# A minibinder against a phospholipase D-like protein

A methionine sits on a helix of the target, a phospholipase D-like domain-containing protein from Bacteroidales, at a site it shares with an arginine and several glutamates. All structures and binding effects described here are computed; none is measured.

Target sequence: MNTILSGQSLVDTLREHCDQATKRIWIASPYIGNFKDVQKIIGGNWMRSHIDFRVLTDVESGFIRHDTYTGFIASPHTEIRSLFNLHAKIYLIDDWCLLTSANLTGMAFSARHEVGQVVSGPEQVVKLFDQWWKKAQAVSSVPPSPSKTVTDKEDSTKYKVLYKLPKYTSGASDQFLKKCDQFKEFASLYESVTGRNQQMVDDGFTLYEEVDYFFNFLYHRHPDKPSKEYTKEVRSLSRRRVKQEILRYFELMSMSYESEEEQWRLDRRNRIRELLPFKAGRSPRKEKIEEVLECLHCLHSYPINKTKILSENDPRSIARAWNKLINAPFINAQLIEEVIGEIKNFGRSSACELIAWYYPEKYPMINLNSESGMRFFGFNI

Starting binder: MEEEAIALARLLLGFLGLGPAFALSFYNPKDPERSFQRLLRMFERARERRGMTYEEAMERARRR

Folding the sequences together gives this model.
């Protein structure tokens, strides 16, 4: 069992743990480099709302690059704190703990000989980090730019590269999952304020399906805004005003809701759940694959893509990829990217819509309607 | 048929304090009878939610 990491395995192992994190990513580093390199080192999973993401740095004796500060605070649950004279480099990912010489910079992981030790039973390090966190000061405004001399020394791109930073190609899928988390936050507020439409509950709609219908209603039938203005509006509202407006639009949606008119939504999600997963080890009939593709709204405007999906892929390969997606206990950005890479002409929008139809209790529909609705109610989408 | 739908939309407007564009967004001129019946059902749901008789709801709609 090897507890010492160096060279290529140091950054690769750190990245792998960041991508698989389910509870926390806590980072202490006096220097934090540019965002492009940071994204390669830690990936994008830190943006998820269920990840407790903490960044401890030292803005006076070290630095955090402005683009990285901006990139981190764009996620609403990220907090950055500064502890004067911090010099430790600690990476705590769930129950995995790395003590290392490597700052969170591209230079440290790609152009320097760094070493780290994986700490068994990280409870003492967790306690220490928490003690430092409580003493540290929140970084609530953009910190001063670091000097060129300091950045040339600690975060240069002029040195010969010794190790390759991992590729970061899952950004669009990370953003989709972040938007799902934001949708779930809105849905929780919606439920607490409205108690849901009882007829929609009785008809068998999930909370996320009801909220999707609520956003669809606002997009198509907004009583106060033309759709052109609505889709571009970003508002800042007090919590009290947000609740009042949810209630008002909920009443209007409820007045207009008719089970007969909306039954097709239940029929479609139920049909997809009947068709998938396909039997393992068997090639499904193309007609069954086509039936699934017919349920995806994102393909209705692009019928040539449906034809190409059917003609350019082996049916068994499609079934394997879709089954992998549907059977995953937890859907992350890497899985989405893997699935869309395995099926020619099957894109992220199609994969994400399939997930939302199949797991209507876990994954919402993310589209122009829901994005516009969340922005209208003051969410940063 | 359109005159009746417009009159109902004005009543629904007054009862709910809404602009006529919202109520008429449910009106499809290619199917005026279905549209009229839908507007009636919306009015009745709003009335029932408030615990009003038909006459009470009509009085409130007229008062503005």
């Amino acid at each position: 069992m090897n507890t010492i990491l160096s060279g290529q395995s140091l950054v690769d192992t750190l990245r792998e743990h960041c991508d698989q994190a389910t509870k926390r990513i806590w980072i202490a580093s006096p220097y934090i480099g540019n965002f492009k390199d940071v994204q390669k080192i830690i990936g994008g999973n830190w943006m998820r709302s269920h990840i407790d993401f903490r960044v401890l740095t030292d803005v006076e004796s070290g630095f955090i690059r402005h683009d990285t500060y901006t990139g981190f605070i764009a996620s609403p649950h990220t907090e950055i704190r500064s502890l004067f004279n911090l010099h430790a480099k600690i990476y705590l990912i769930d129950d995995w703990c790395l003590l290392t010489s490597a700052n969170l910079t591209g230079m440290a992981f790609s152009a320097r000989h760094e070493v780290g030790q994986v700490v068994s039973g990280p409870e003492q390090v967790v306690k220490l980090f928490d003690q430092w966190w409580k003493k540290a000061q929140a970084v609530s405004s953009v910190p001063p730019s670091p000097s060129k001399t300091v950045t040339d020394k600690e975060d240069s791109t002029k040195y010969k590269v010794l190790y390759k930073l991992p590729k970061y190609t899952s950004g669009a899928s990370d953003q989709f999952l972040k938007k799902c988390d934001q949708f779930k936050e809105f849905a929780s507020l919606y439920e607490s304020v409205t108690g849901r439409n009882q007829q929609m509950v009785d008809d068998g709609f999930t909370l996320y399906e009801e909220v999707d219908y609520f956003f669809n209603f606002l997009y198509h039938r907004h009583p106060d805004k033309p759709s052109k203005e609505y889709t571009k509006e970003v508002r800042s509202l007090s919590r009290r005003r947000v609740k009042q407006e949810i209630l008002r639009y909920f009443e209007l949606m409820s007045m207009s809701y008719e089970s007969e008119e909306e039954q097709w939504r239940l029929d479609r999600r139920n049909r997809i759940r009947e068709l998938l997963p396909f039997k393992a080890g068997r090639s499904p009939r193309k007609e069954k694959i086509e039936e699934v593709l017919e349920c995806l709204h994102c393909l209705h405007s692009y019928p040539i893509n449906k034809t190409k999906i059917l003609s350019e892929n082996d049916p068994r390969s499609i079934a394997r990829a879709w089954n992998k997606l549907i059977n995953a206990p937890f859907i992350n950005a890497q899985l989405i990217e893997e699935v869309i890479g395995e099926i020619k002409n099957f894109g992220r929008s199609s994969a994400c819509e399939l997930i939302a139809w199949y797991y209507p209790e876990k994954y919402p529909m993310i589209n122009l309607n829901s994005e516009s609705g969340m922005r209208f109610f003051g969410f940063n989408i | 048929m359109e005159e009746e739908a417009i009159a109902l939309a004005r009543l629904l407007l007054g009862f709910l304090g809404l602009g006529p564009a919202f109520a008429l967004s449910f009106y499809n001129p290619k199917d005026p009878e279905r549209s009229f019946q839908r507007l009636l059902r919306m009015f009745e749901r709003a009335r029932e939610r408030r615990g009003m008789t038909y006459e009470e709801a009509m009085e409130r709609a007229r008062r503005r």

The binder has three helices and 64 residues, so higher residue numbers always belong to the target. Initially, binder Leu16, Phe22, Met42 and Ala46 surround that methionine, Met255. Ser25 and Phe26 meet target Arg221, while arginines on helix 3 pair with Glu258 and Glu261. Each trial modifies the working design, the best so far, and is compared with it.

## Around Arg221 and Pro223

Do F22I, S25T and R50H together make binding tighter or looser? Far looser, by prediction. On helix 2, Phe22 rests against Phe217, Pro223 and Met255, and Ser25 hydrogen-bonds to Arg221, whereas Arg50 on helix 3 has no steady partner. The variant cannot be placed reliably. Beta-branched side chains may suit helix 2 poorly, but no single substitution can be blamed.

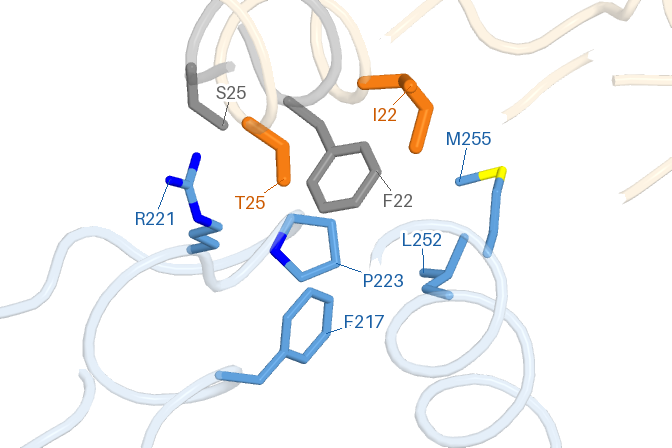
F22I and S25T are overlaid on the earlier pose near Phe217, Arg221, Pro223 and Met255, with old side chains gray, new ones orange and target residues blue. Dashes in these pictures mark polar contacts in a single prediction; the text goes by what most predictions agree on, which may be fewer bonds.

In which direction do L18V, R38K and E44D push binding? Upward, in the model, and all three are kept. Arg38 on helix 3 lies near the like-charged Arg221; lysine keeps its hydrogen bond to the Ser256 backbone and forms salt bridges with Glu258 and Glu261. Loop residue 18 still touches Leu252, and residue 44 remains without a partner. Elsewhere, Arg49 gains Glu251 and Phe22 leaves Met255. Exchanging repulsion for attraction is a plausible cause, though it is not isolated.

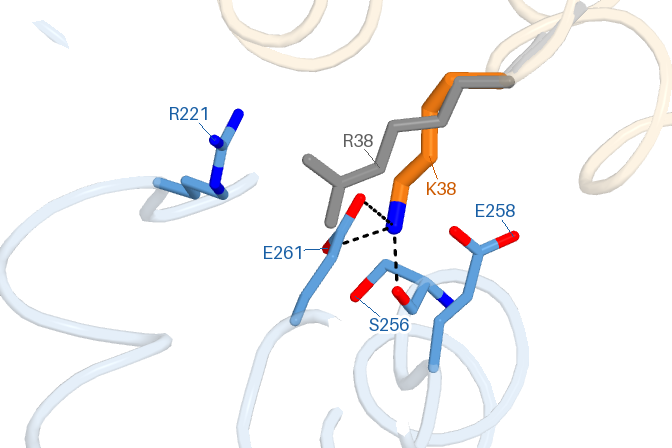
R38K is shown with target Arg221, Ser256, Glu258 and Glu261.

Is F22Y with R49M beneficial, detrimental or neutral? Neutral, as computed, so neither is kept. Tyr22 gains a hydrogen bond to the Arg221 backbone but gives up Phe217 and Leu252. Met49 lies against Glu251 and Ser254 without arginine's salt bridge. Gains and losses may cancel.

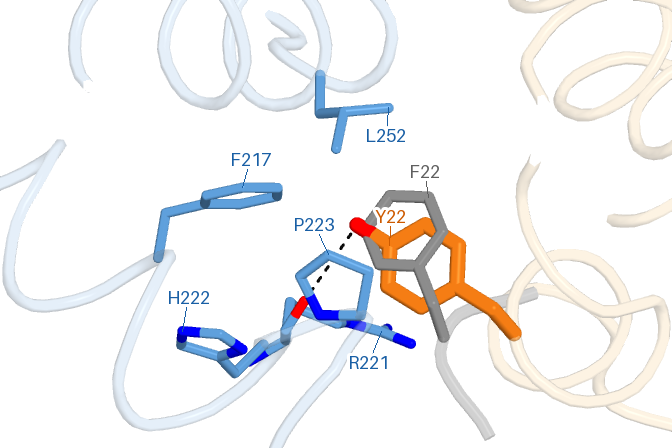
F22Y is shown with target Phe217, Arg221, Pro223 and Leu252.

Does the variant with F15V and G19P bind more tightly or more loosely? More tightly, the prediction says, and both carry forward. Residue 15 on helix 1 has no steady contact in either form. In the loop, Gly19 grazes Pro223, and proline also brushes Arg248 and Leu252. Such faint contacts explain little, although proline may usefully stiffen the loop.

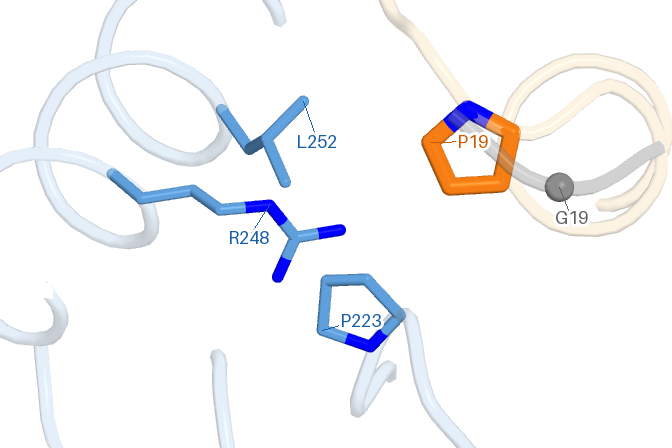
G19P is shown near target Pro223, Arg248 and Leu252, with the old binder overlaid on the new pose.

## Met255 and the neighboring glutamates

Which way does L12F move binding? Upward, by prediction, and it joins the working design. Leu12 on helix 1 hardly reaches Met255, while phenylalanine settles against it. The larger ring probably closes a gap, and aromatic rings pair well with methionine's sulfur.

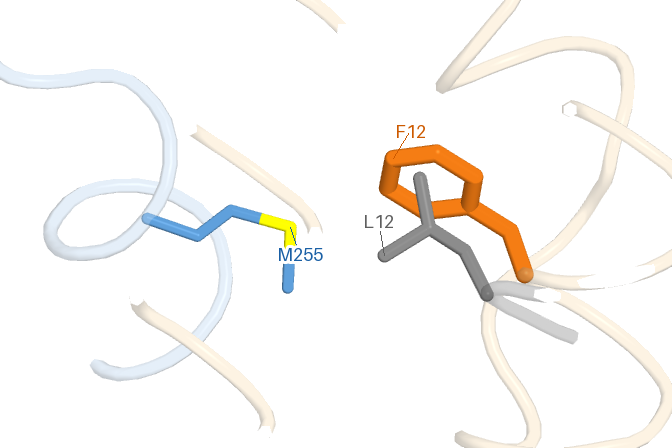
L12F is shown beside target Met255.

Which label fits M42H: beneficial, detrimental or neutral? Detrimental, with a large predicted loss. Met42 on helix 3 nestles against Met255 and Ser256. Histidine instead meets Ser254 and Met255, the binder shifts, and backbone hydrogen bonds linking Ser25 to Arg221 and Lys38 to Ser256 disappear. A rigid polar ring seems a poor replacement for a flexible nonpolar chain.

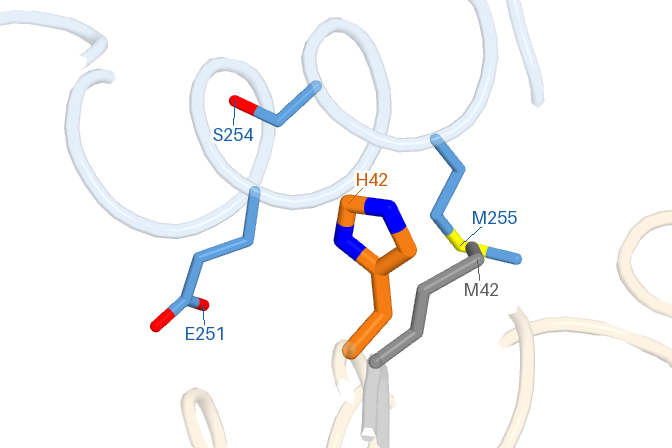
M42H is shown near target Glu251, Ser254 and Met255, with the old binder overlaid on the new pose.

Does R45L tighten or loosen binding? It is expected to loosen it greatly. Arg45 on helix 3 hydrogen-bonds to the Met255 backbone and pairs with Glu258. Leucine still touches Met255 but can make neither polar interaction, which likely explains the loss. Phe12 also leaves Met255, and a new Arg50 bridge to Glu251 does not compensate.

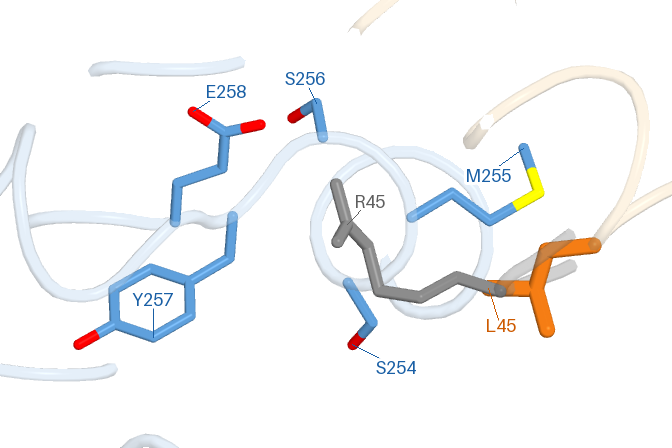
R45L is shown with target Ser254 through Glu258.

Where do K38R and A46I together send binding? Steeply downward, in the model. Arg38 keeps the Ser256 hydrogen bond but loses Glu261 and approaches Arg221. On the same helix, Ala46 touches Met255, while the bulkier isoleucine also reaches Glu251. Repulsion, crowding or both could be responsible.

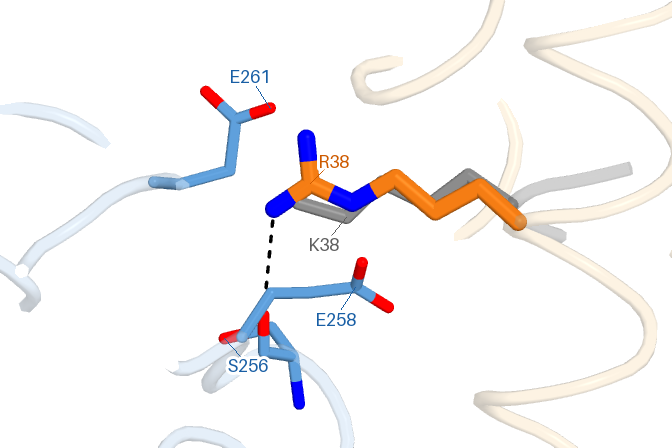
K38R is shown with target Ser256, Glu258 and Glu261.

Are M42A and R45K jointly beneficial, detrimental or neutral? Strongly detrimental, as computed, and no dependable binding arrangement emerges. Alanine is probably too short to replace methionine against Met255 and Ser256, and lysine may not reproduce arginine's bonds to Met255 and Glu258. Their separate effects are unknown.

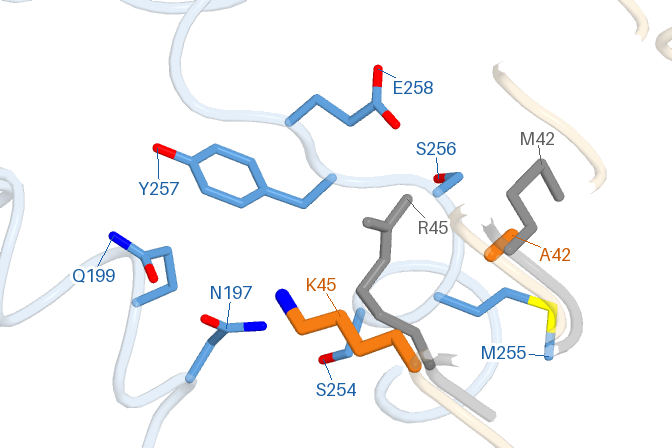
M42A and R45K are overlaid on the earlier pose near target Met255, Ser256 and Glu258.

Does K38R alone give tighter or looser binding? Neither; predicted binding is about the same, and lysine stays. Here arginine preserves both the Ser256 hydrogen bond and the Glu261 salt bridge. This suggests that A46I, alone or in combination, drives the loss when the two are paired. It also cautions against crediting R38K alone for the earlier gain.

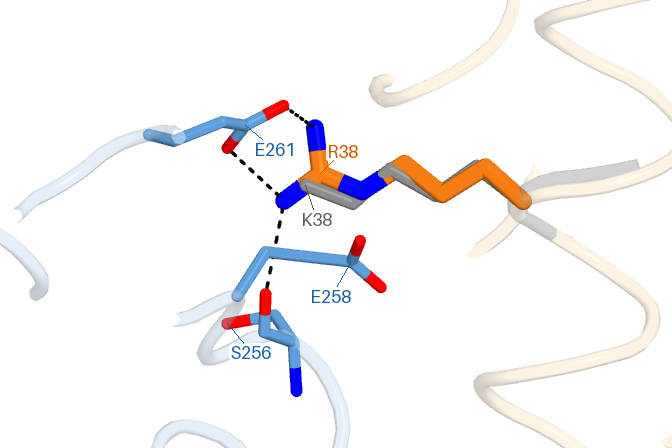
K38R is shown beside target Ser256, Glu258 and Glu261.

## The target-facing sides of helices 2 and 3

In which direction do F22I and F26L push binding? Far downward, by prediction. Phe22 covers Phe217, Pro223 and Leu252, while Phe26 leans on Arg221 and Ser256. Without these rings, the binder's placement becomes uncertain. Hydrophobicity alone appears insufficient, perhaps because flat aromatic faces fit proline and arginine better.

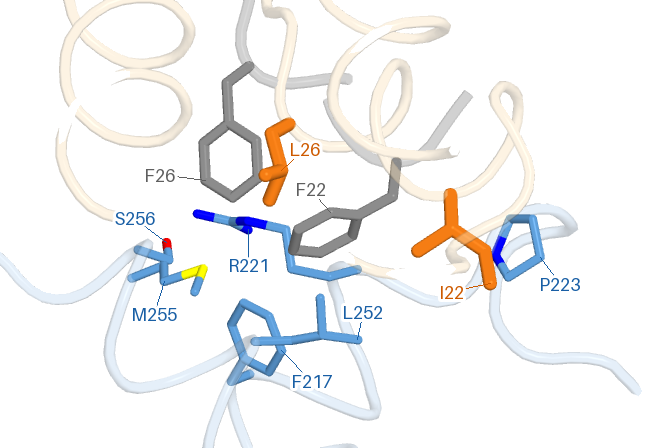
F22I and F26L are shown with target Phe217, Arg221, Pro223, Leu252 and Ser256.

Would you call M42K with A46I beneficial, detrimental or neutral? Detrimental, by a wide computed margin. Lys42 gives up Ser256 but bonds to the Met255 backbone and Glu258, and Ile46 again adds Glu251. The binder shifts, losing the same backbone hydrogen bonds as with M42H. New polar contacts apparently cannot repay the disturbed fit, though either substitution could cause it.

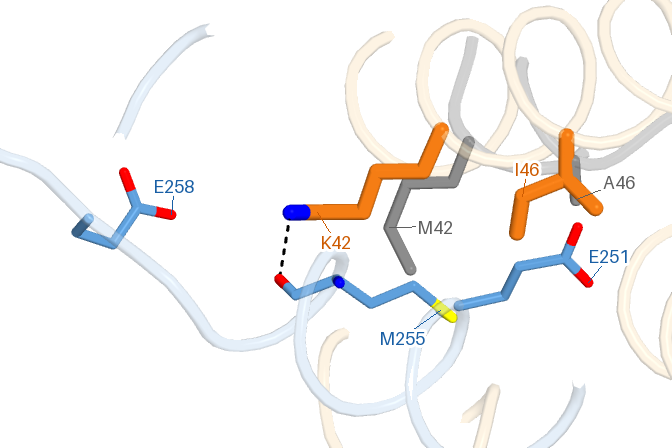
M42K and A46I are shown near target Glu251, Met255 and Glu258, with the old binder overlaid on the new pose.

Does F22Y by itself make binding tighter or looser? Looser, the model says. Tyrosine touches Phe217, Pro223 and Leu252 just as phenylalanine does, so the contacts do not explain the loss. Its hydroxyl may be costly to bury without the Arg221 hydrogen bond seen in the earlier, neutral variant.

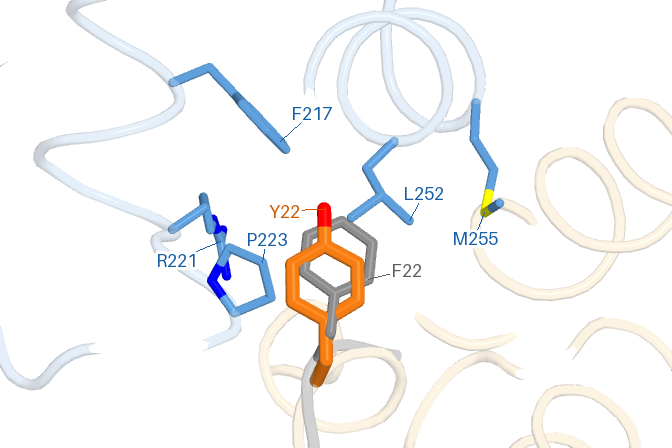
F22Y is shown among target Phe217, Arg221, Pro223, Leu252 and Met255.

Which way do R45Y and A46R move binding? Sharply downward, as predicted. Tyr45 rests on Ser254 and Met255 but lacks arginine's backbone hydrogen bond and Glu258 bridge. Arg46 touches Met255 as alanine does, and the binder shifts. Lost polar anchoring and added bulk may both contribute.

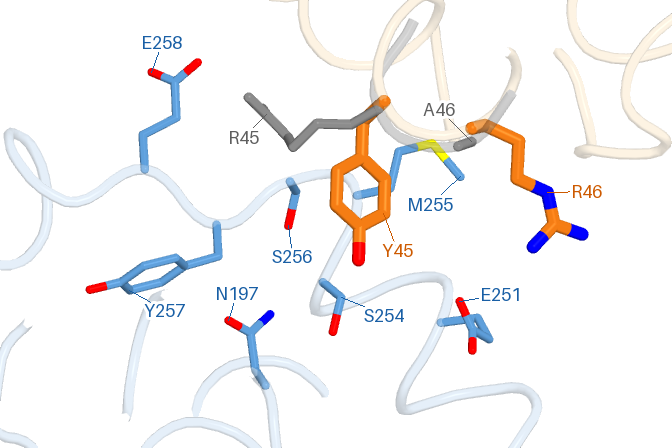
R45Y and A46R are shown with target Glu251, Ser254, Met255 and Glu258.

Is the set L16F, A23V, S25D and R64A beneficial, detrimental or neutral? Beneficial, by prediction, and all four are kept. Residues 16 on helix 1, 23 on helix 2 and 64 at the tail have no steady contacts before or after. Asp25 retains serine's backbone hydrogen bond to Arg221 and turns the side-chain interaction into a salt bridge. That charge pairing is a reasonable explanation, but it is not tested alone.

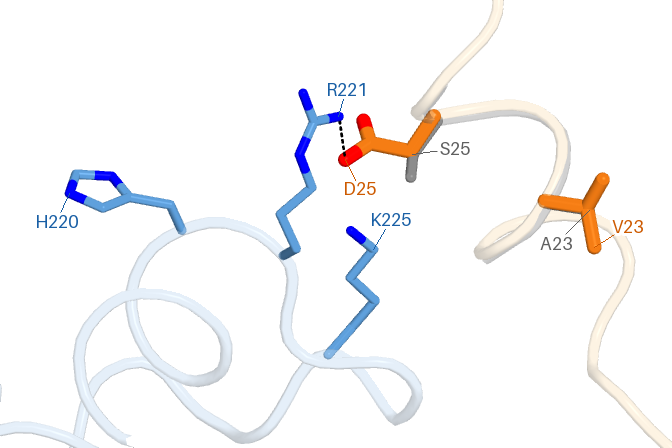
S25D and A23V are shown near target His220, Arg221 and Lys225.

Does the variant with P19L, K38H, M42F and R45W bind more tightly or more loosely? Much more loosely, in the model, with no trustworthy placement. Loop residue Pro19 has no steady contact at this stage, but Lys38, Met42 and Arg45 together hold Met255, Ser256, Glu258 and Glu261. Replacing them with rings probably sacrifices both charge pairing and fit.

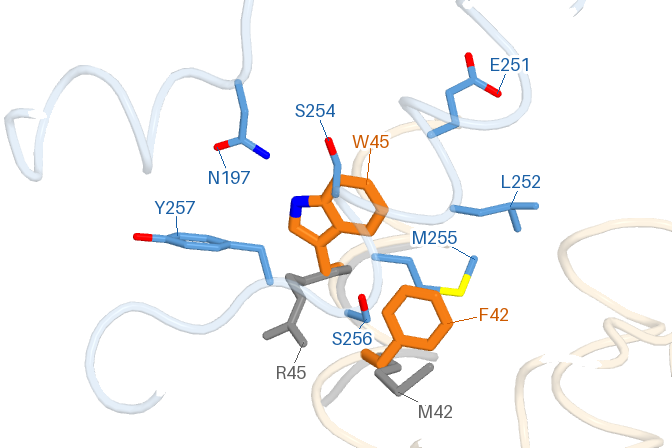
M42F and R45W are overlaid on the earlier pose near target Ser254, Met255, Ser256 and Tyr257.

## What the site wants

The best design carries L12F, F15V, L16F, L18V, G19P, A23V, S25D, R38K, E44D and R64A. It is predicted to bind far better than the starting binder, with a confidently modelled interface.

Final binder: MEEEAIALARLFLGVFGVPPAFVLDFYNPKDPERSFQKLLRMFDRARERRGMTYEEAMERARRA

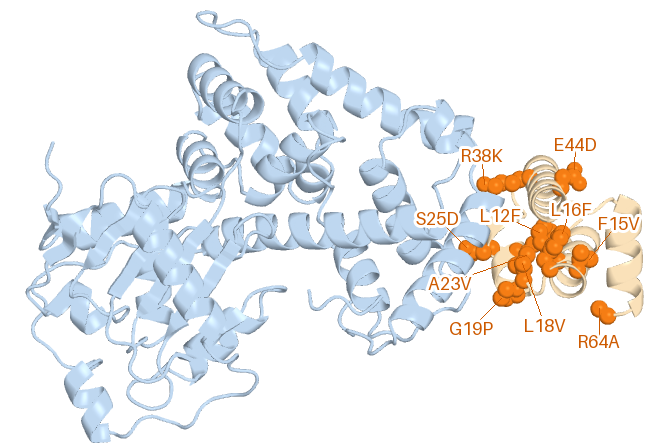
The final complex shows the target in pale blue and the binder in pale orange, with side chains that differ from the start as orange spheres.

The predictions favor a close nonpolar fit around target Met255: an aromatic ring at binder position 12, a flexible methionine at 42 and a small residue at 46. On helix 2 they favor phenylalanines at 22 and 26, facing Pro223 and Arg221 respectively, and probably aspartate at 25 to pair with Arg221. Helix 3 supplies positive charge, with Arg45 holding the Met255 backbone and Glu258, lysine or arginine at 38 reaching Ser256 and Glu261, and the untested Arg41 also pairing with Glu258.

They disfavor polar replacements at 42, loss of arginine at 45 and, less certainly, bulk at 46. Removing the helix 2 rings also fares poorly, and tyrosine at 22 offers no advantage. Extra contacts appear to be worth little when they come with a shift that breaks the backbone hydrogen bonds at Arg221 and Ser256.